The target was a protein from Thalassolituus containing a fluoroacetyl-CoA-specific thioesterase-like domain, and the sequence used may represent a single domain of it. The site lay across several β-strands and an adjoining loop, where hydrophobic side chains sat among charged and polar ones.

Target sequence: MHIGQSYVFNYRVTESDTCALTATDQVKVLSTPQIVALMEHSARELLQPALVDGEALIVQTSILSVISPVSLGAELIIEASFQGVLHGLYETDISISDLAGVVARAQLVLSPGNTKDYYQAALKRQRGISAV

Starting sequence of the 85-residue minibinder: VKLVIEEVVMDDDGDVGPTDGEVDADSVEELEAFRRSKIAEFRSLARRIRRSPAYRFDRPANVELLNLVRVAQAVRDEIAALRAQ

Modelled complex:
Amino acid sequence: MHIGQSYVFNYRVTESDTCALTATDQVKVLSTPQIVALMEHSARELLQPALVDGEALIVQTSILSVISPVSLGAELIIEASFQGVLHGLYETDISISDLAGVVARAQLVLSPGNTKDYYQAALKRQRGISAV
Amino acid sequence: VKLVIEEVVMDDDGDVGPTDGEVDADSVEELEAFRRSKIAEFRSLARRIRRSPAYRFDRPANVELLNLVRVAQAVRDEIAALRAQ
């Protein structure tokens, strides 16, 4: 992969992507969890060609800035850009934009790993808690 | 007025990477007309993508959408800068 290589996709905000800001708020905006989901999807798609069979990407670090609220029905373009490998970790910069500008940015740092090994580590941790 | 815009291009292997685009216009009025044209192109392409779920995964179409956004934003910023002089 080359630094600056990117994955790009469009997304139209649907009602299931939105949340109310308060319990009584009737105005809904694109939720931060869905922003993160879009960003993680884009990073995984960008990095997929660099993976071998049985590998997946675990997000180790996420630094997110939500810059502008986004309404239902907004047309977004998401770009994930490869920034290199540091200490075995994949660094990516991700932006979400509309025609008026950037509405969110993130840096995601992802660790490649074997999915079975990751699951077994979680089980080993649980067994250690239960022992003695 | 000559404006260099950071765009993206898809190569023959399907990899998307950076490239430079240019806009050359003789006046603020030409920049405004150019920007309106790019916004119209964006809206038209976004409509086509919404009408065809298979087109949603068309990587060239998504690259074009990104470049349209970047061009529209860069031209807007240049118009603002020229008007502030």

All structures and binding effects were model predictions, and experiments might show otherwise.

In the starting design, Val16 in the binder's second strand made a backbone-to-backbone hydrogen bond with target Ser6. Two binder helices covered target Val8, Ile77 and Leu99 and formed salt bridges with target Glu75 and Glu79. Each variant was made from, and compared with, the parent sequence, meaning the best design at that point.

Bearing Val8His + Asp15Ser, the binder was predicted to bind the target less strongly. In the binder's strands, Val8 had grazed target Ser6 and Glu79, and Asp15 had rested against target Gln5. The variant could not be placed reliably on the target, and neither mutation could be singled out.

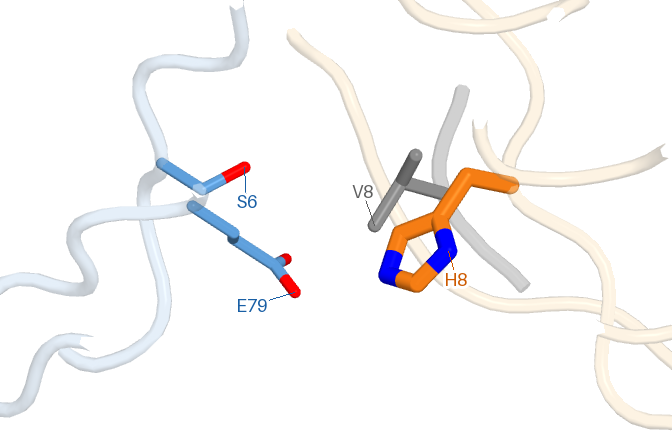
Val8His is shown with target Ser6 and Glu79, with the old side chain in gray, the new one in orange and target residues in blue. These views use one predicted model apiece and draw its polar contacts as dashes; the discussion ignores those that don't recur across predictions.

The modelled effect of Arg59Asp + Leu66Arg was to weaken binding. In the binder's second helix, Arg59 had made no lasting contact, whereas Leu66 had lain against target Val8, Ile77 and Glu79. A long, charged side chain may have suited that partly hydrophobic patch poorly, but no dependable complex emerged to support this.

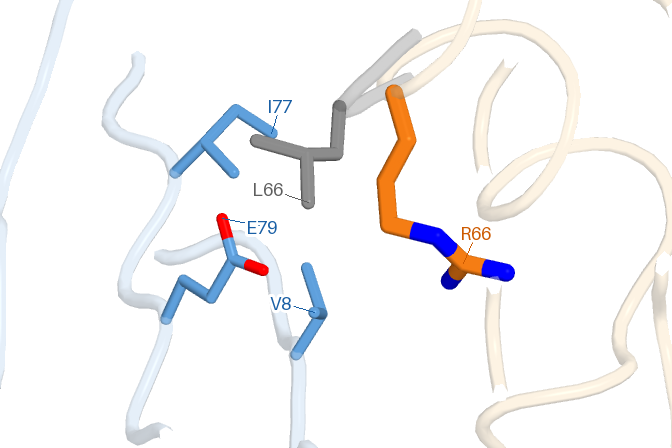
Leu66Arg is shown with target Val8, Ile77 and Glu79.

Where Leu66Ala was made, the binder's predicted affinity climbed. Alanine still touched target Val8 but gave up the packing against Ile77 and Glu79, and binder Asn62 lost a hydrogen bond to target Asn10. A gain despite these losses suggested that leucine had crowded the interface. This variant became the parent sequence.

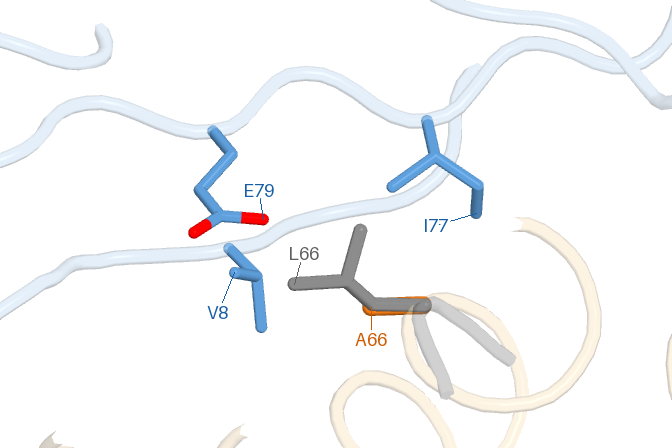
Leu66Ala is shown with target Val8, Ile77 and Glu79.

With Ile49Ser + Tyr55Gly + Gln73Val, the binder was expected to bind more strongly, and all three mutations were kept. Neither Ser49 in its first helix nor Gly55 in its loop engaged the target. Val73 lost glutamine's hydrogen bond to the backbone of target Asp98 but stayed against Gly101. Binder Val69 now met target Ile77 and Asp98, while binder Leu65 left Ile77. The second helix may have settled more favorably, although no mutation was tested alone.

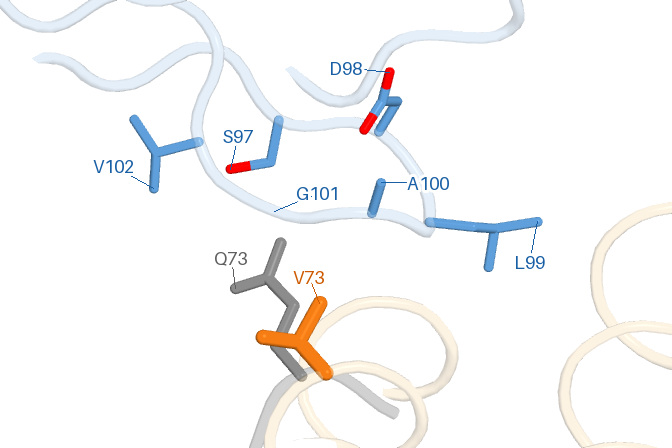
Gln73Val is shown with the target segment from Ser97 to Val102.

Asp15Asn + Ile39Val left computed binding about as it was. Binder Asn15 added a hydrogen bond to target Gln5, the smaller Val39 in the first helix still reached target Leu99, and binder Arg76 gained packing against target Ala100. These additions brought no clear benefit, and the parent sequence was retained.

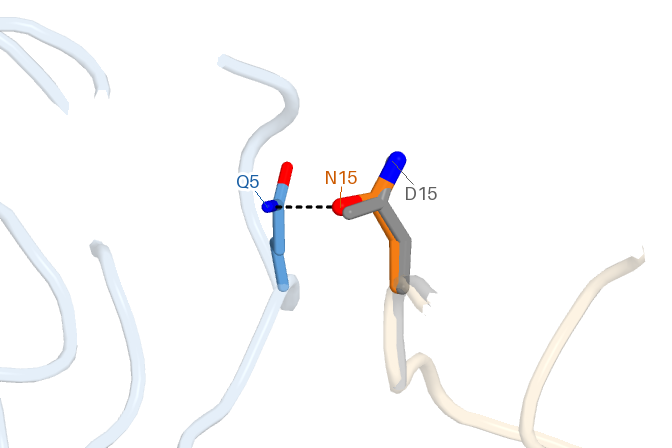
Asp15Asn is shown with target Gln5.

Where Arg50Gln + Val63Trp was introduced, predicted affinity fell sharply. Arg50, in the binder's first helix, had formed a salt bridge with target Glu75 and lain against target Arg12 despite their like charges. Binder Val63 had only brushed target Val8. With no reliable placement of the variant, either the lost charge or tryptophan's bulk could have been responsible.

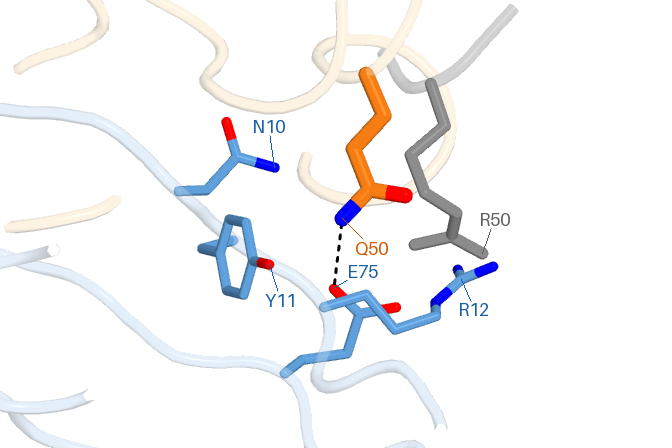
Arg50Gln is shown with target Asn10, Tyr11, Arg12 and Glu75.

Bearing Ala54Pro, the binder was predicted to bind with essentially unchanged strength. This binder loop position had no persistent target contact with either residue. The more rigid proline appeared to be tolerated but was not adopted.

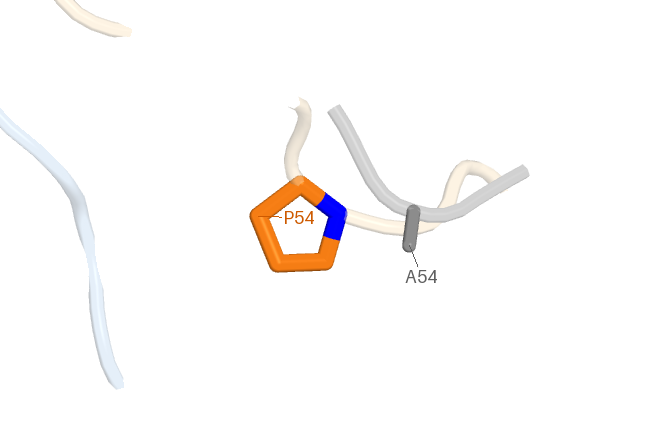
Ala54Pro is shown, with no target residue near enough to draw.

The computed effect of Arg50Phe + Arg76Tyr was to weaken binding greatly. Binder Phe50 lay against target Asn10, Tyr11 and Glu75 but could not form the salt bridge, and Tyr76 in the second helix lost arginine's hydrogen bond to the backbone of target Ala100. New hydrogen bonds from binder Arg35 to target Leu99, and from binder Asn62 to target Val8 and Asn10, evidently did not compensate.

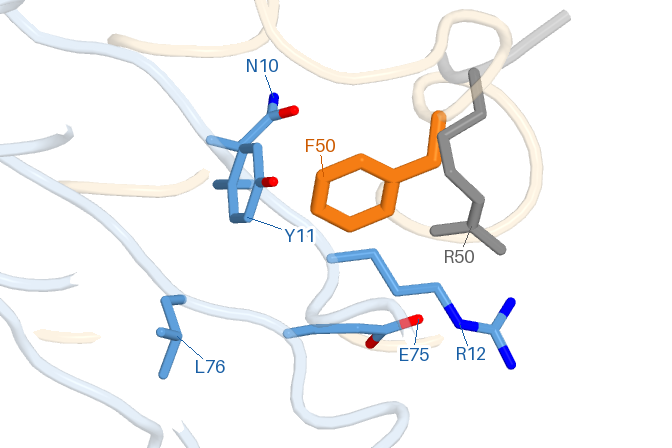
Arg50Phe is shown with target Asn10, Tyr11, Arg12, Glu75 and Leu76.

Where Asp15Asn + Val16Ile was made, modelled affinity was roughly preserved, and neither mutation was kept. Binder Asn15 again hydrogen-bonded to target Gln5. Ile16 added packing against target Ser6 and retained the backbone hydrogen bond, as befitted another β-branched residue in a strand. Binder Val69 lost contact with target Asp98.

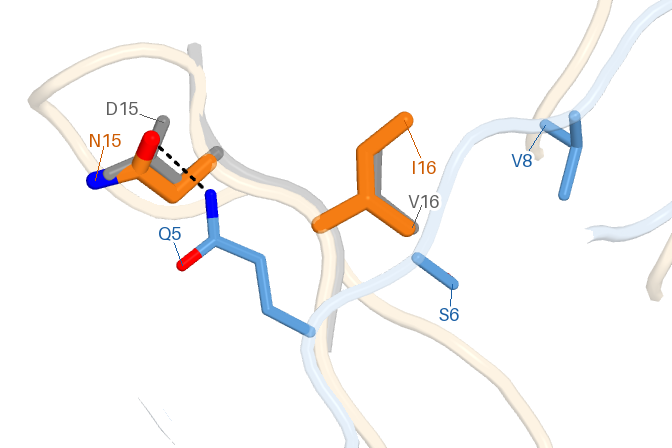
Val16Ile and Asp15Asn are shown with target Gln5, Ser6 and Val8.

Carrying Val8Glu + Phe42Ile + Phe57Tyr, the binder was predicted to bind far less strongly. Phe42 in its first helix had covered target Glu75, Ile77 and Leu99, and Phe57 in its loop had touched target Tyr7. Loss of the Phe42 ring, or repulsion between binder Glu8 and target Glu79, may have contributed, but the modelled complex was too uncertain to tell.

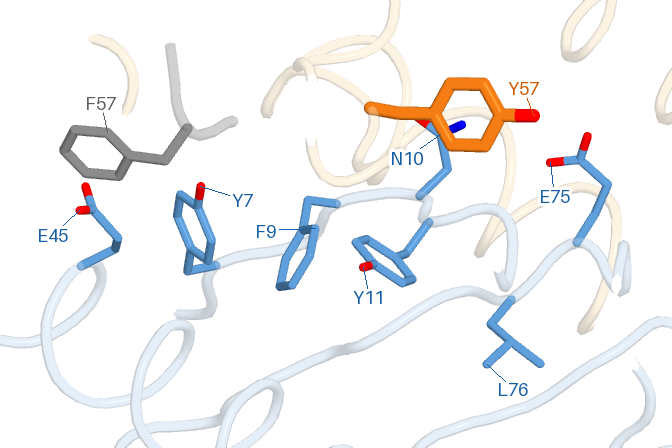
Phe57Tyr is shown with the variant laid onto the earlier design's pose, near target residues including Tyr7, Phe9, Asn10 and Tyr11.

What Arg76Ser did to predicted binding was weaken it. Binder Arg76 had donated a hydrogen bond to the backbone of target Ala100, whereas serine made no stable contact. It was probably too short to reach the target loop.

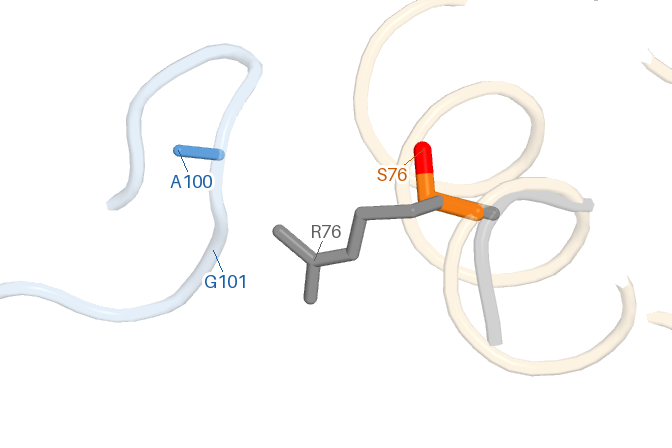
Arg76Ser is shown with target Ala100 and Gly101.

Where Pro18Tyr + Ala66Tyr was introduced, computed affinity dropped steeply. Pro18 in the binder's second strand had lightly touched target Gly4, as binder Ala66 had target Val8 and Ile77. No trustworthy binding arrangement was found. Crowding at position 66 would agree with the earlier benefit of alanine, although Pro18Tyr could not be excluded.

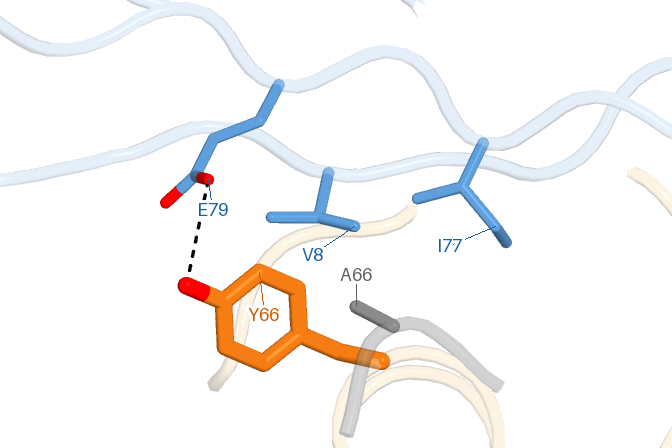
Ala66Tyr is shown with target Val8, Ile77 and Glu79.

Bearing Arg43Tyr + Arg76Lys, the binder was modelled as binding more strongly, and the pair entered the parent sequence. Tyr43 in the first helix packed against target Leu99, which arginine had scarcely reached, and Lys76 replaced the hydrogen bond to target Ala100 with packing. Binder Val69 traded target Asp98 for Leu99, whose backbone also accepted a hydrogen bond from binder Arg35. Fuller enclosure of that leucine plausibly explained the joint gain.

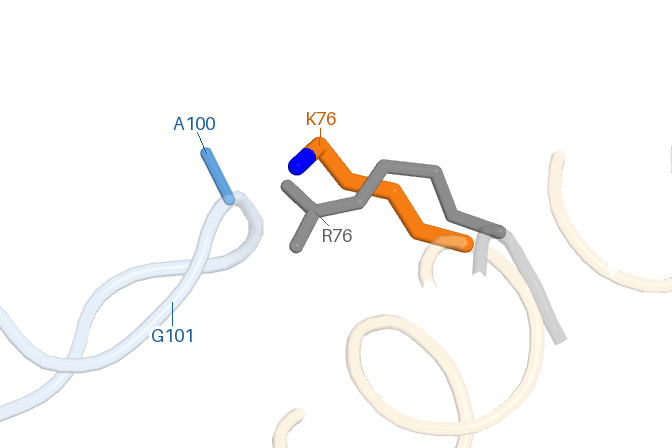
Arg76Lys is shown with target Ala100 and Gly101.

The predicted effect of Arg70Lys was to strengthen binding, and it was carried forward. At this position in the binder's second helix, both arginine and lysine formed a salt bridge with target Glu79, so the contacts did not explain the preference.

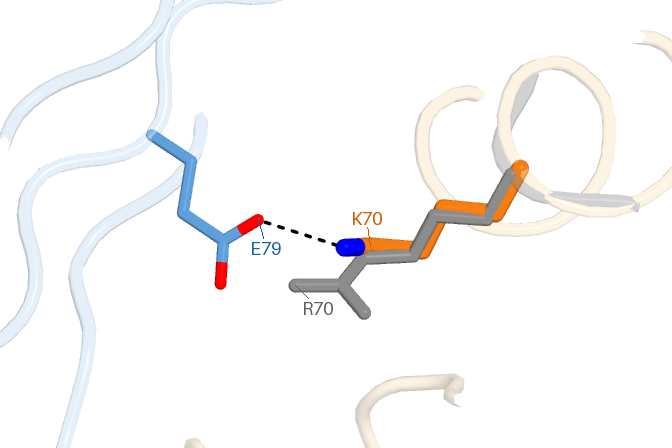
Arg70Lys is shown with target Glu79.

Where Gly55Lys + Phe57Asn was made, expected affinity rose, and both mutations were retained. The binder loop gave up marginal contacts with target Phe9 and Tyr7, while binder Tyr43 gained packing against target Glu75. Polar side chains may have suited an exposed loop, but any benefit at the interface appeared indirect.

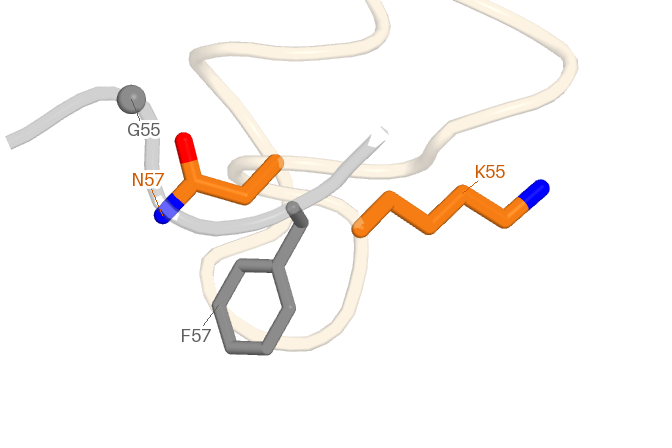
Gly55Lys and Phe57Asn are shown with the old binder laid onto the new pose and no target residue near enough to draw.

With Ala72Arg, the binder was predicted to bind much less strongly. Alanine in its second helix had only skimmed target Leu99, whereas arginine packed against that residue and hydrogen-bonded to its backbone. However, binder Arg35 lost its own bond to that backbone, and binder Val73 lost contact with target Ala100. The large side chain may have displaced better-placed neighbors.

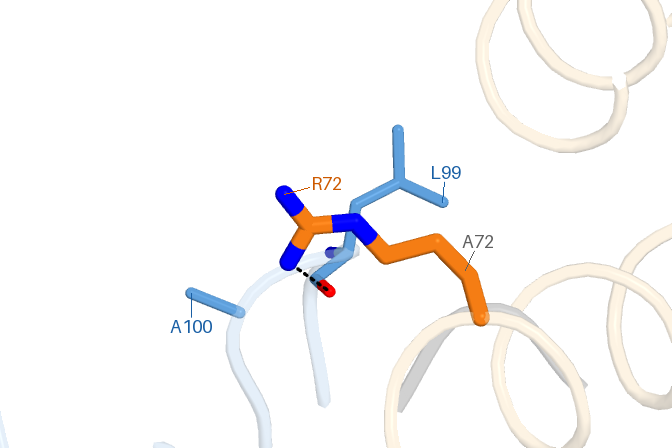
Ala72Arg is shown with target Leu99 and Ala100.

What Phe42Ala did to modelled binding was weaken it severely. Binder Ala42 still touched target Leu99 but no longer reached Glu75 or Ile77, and a new contact between binder Leu65 and target Ile77 did not offset this. The aromatic ring probably buried a stretch of the site that a methyl group could not cover.

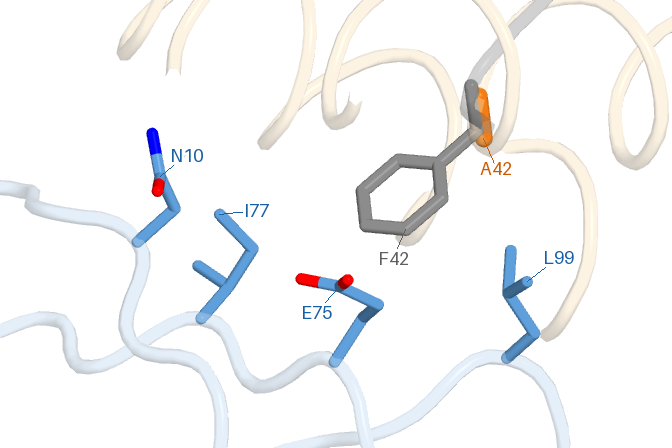
Phe42Ala is shown with target Asn10, Glu75, Ile77 and Leu99.

Where Arg56Glu was made, predicted affinity stayed about level. Neither residue at this binder loop position held a contact with the target, which probably explained why reversing the charge mattered little. The parent sequence was unchanged.

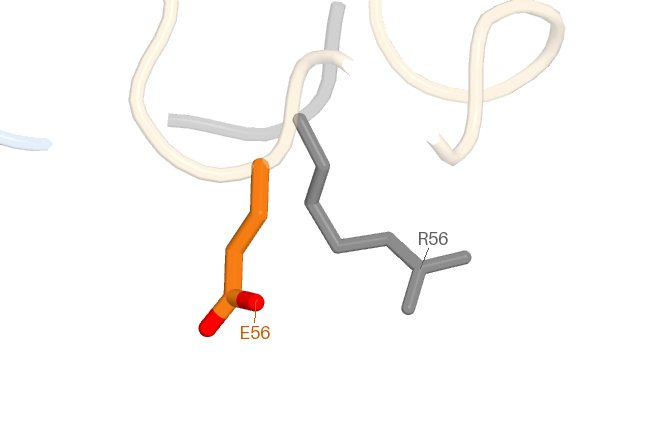
Arg56Glu is shown, with no target residue near enough to draw.

Bearing Val8Ile + Asp15Asn, the binder was computed to bind with much the same strength. Binder Ile8 reached target Val8, while binder Asn15 reproduced the hydrogen bond and packing that Asp15 by then made with target Gln5. The added hydrophobic contact gave no evident advantage, and neither mutation was adopted.

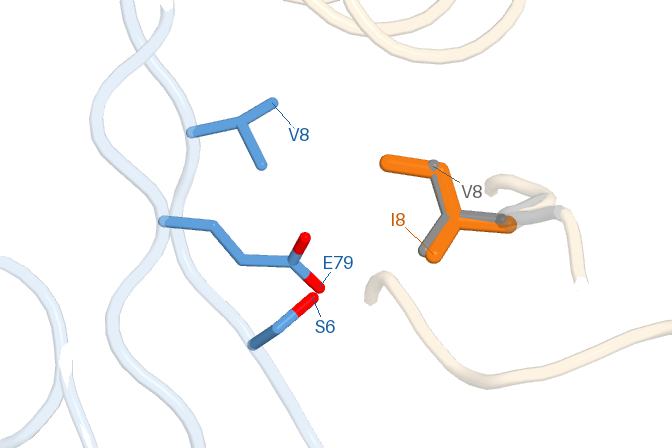
Binder Val8Ile is shown with target Ser6, Val8 and Glu79.

The best design carried Arg43Tyr + Ile49Ser + Tyr55Lys + Phe57Asn + Leu66Ala + Arg70Lys + Gln73Val + Arg76Lys. It was predicted to bind far more strongly than the starting design, and its interface was modelled with confidence.

Final sequence: VKLVIEEVVMDDDGDVGPTDGEVDADSVEELEAFRRSKIAEFYSLARRSRRSPAKRNDRPANVELANLVKVAVAVKDEIAALRAQ

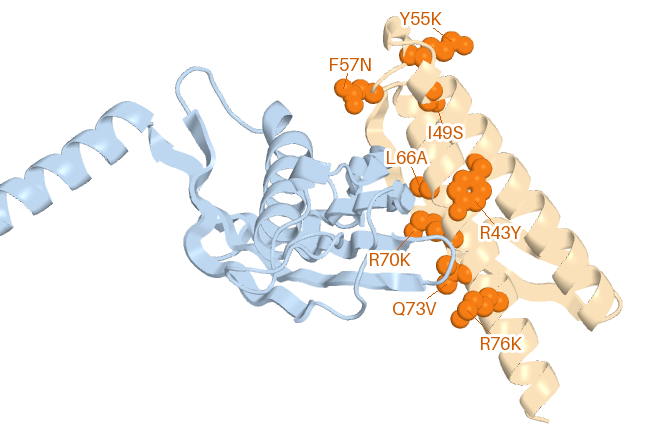
The whole final complex is shown with the target in pale blue, the binder in pale orange and side chains that differ from the start as orange spheres.

Overall, the predictions favored a binder that covered target Ile77 and Leu99 with a hydrophobic surface, formed here by Ile39, Phe42, Tyr43, Val69 and Val73, with the clearest evidence for the large ring of Phe42. They favored positive charges opposite the target's glutamates: Arg50 facing Glu75, although it was only replaced alongside other mutations, and lysine rather than arginine at binder position 70 facing Glu79. Binder position 76 fared better with a side chain long enough to reach target Ala100, and positions 66 and 72 with the small alanine. Hydrogen bonds from binder Val16, Arg35 and Asn62 to the target backbone at Ser6, Leu99 and Asn10, respectively, completed the interface. Conservative changes in the binder's strands offered little, and its loop accepted polar residues. The changes the predictions disfavored were added bulk at binder positions 66 and 72, shortened side chains at 42 and 76, and probably loss of the charge at 50.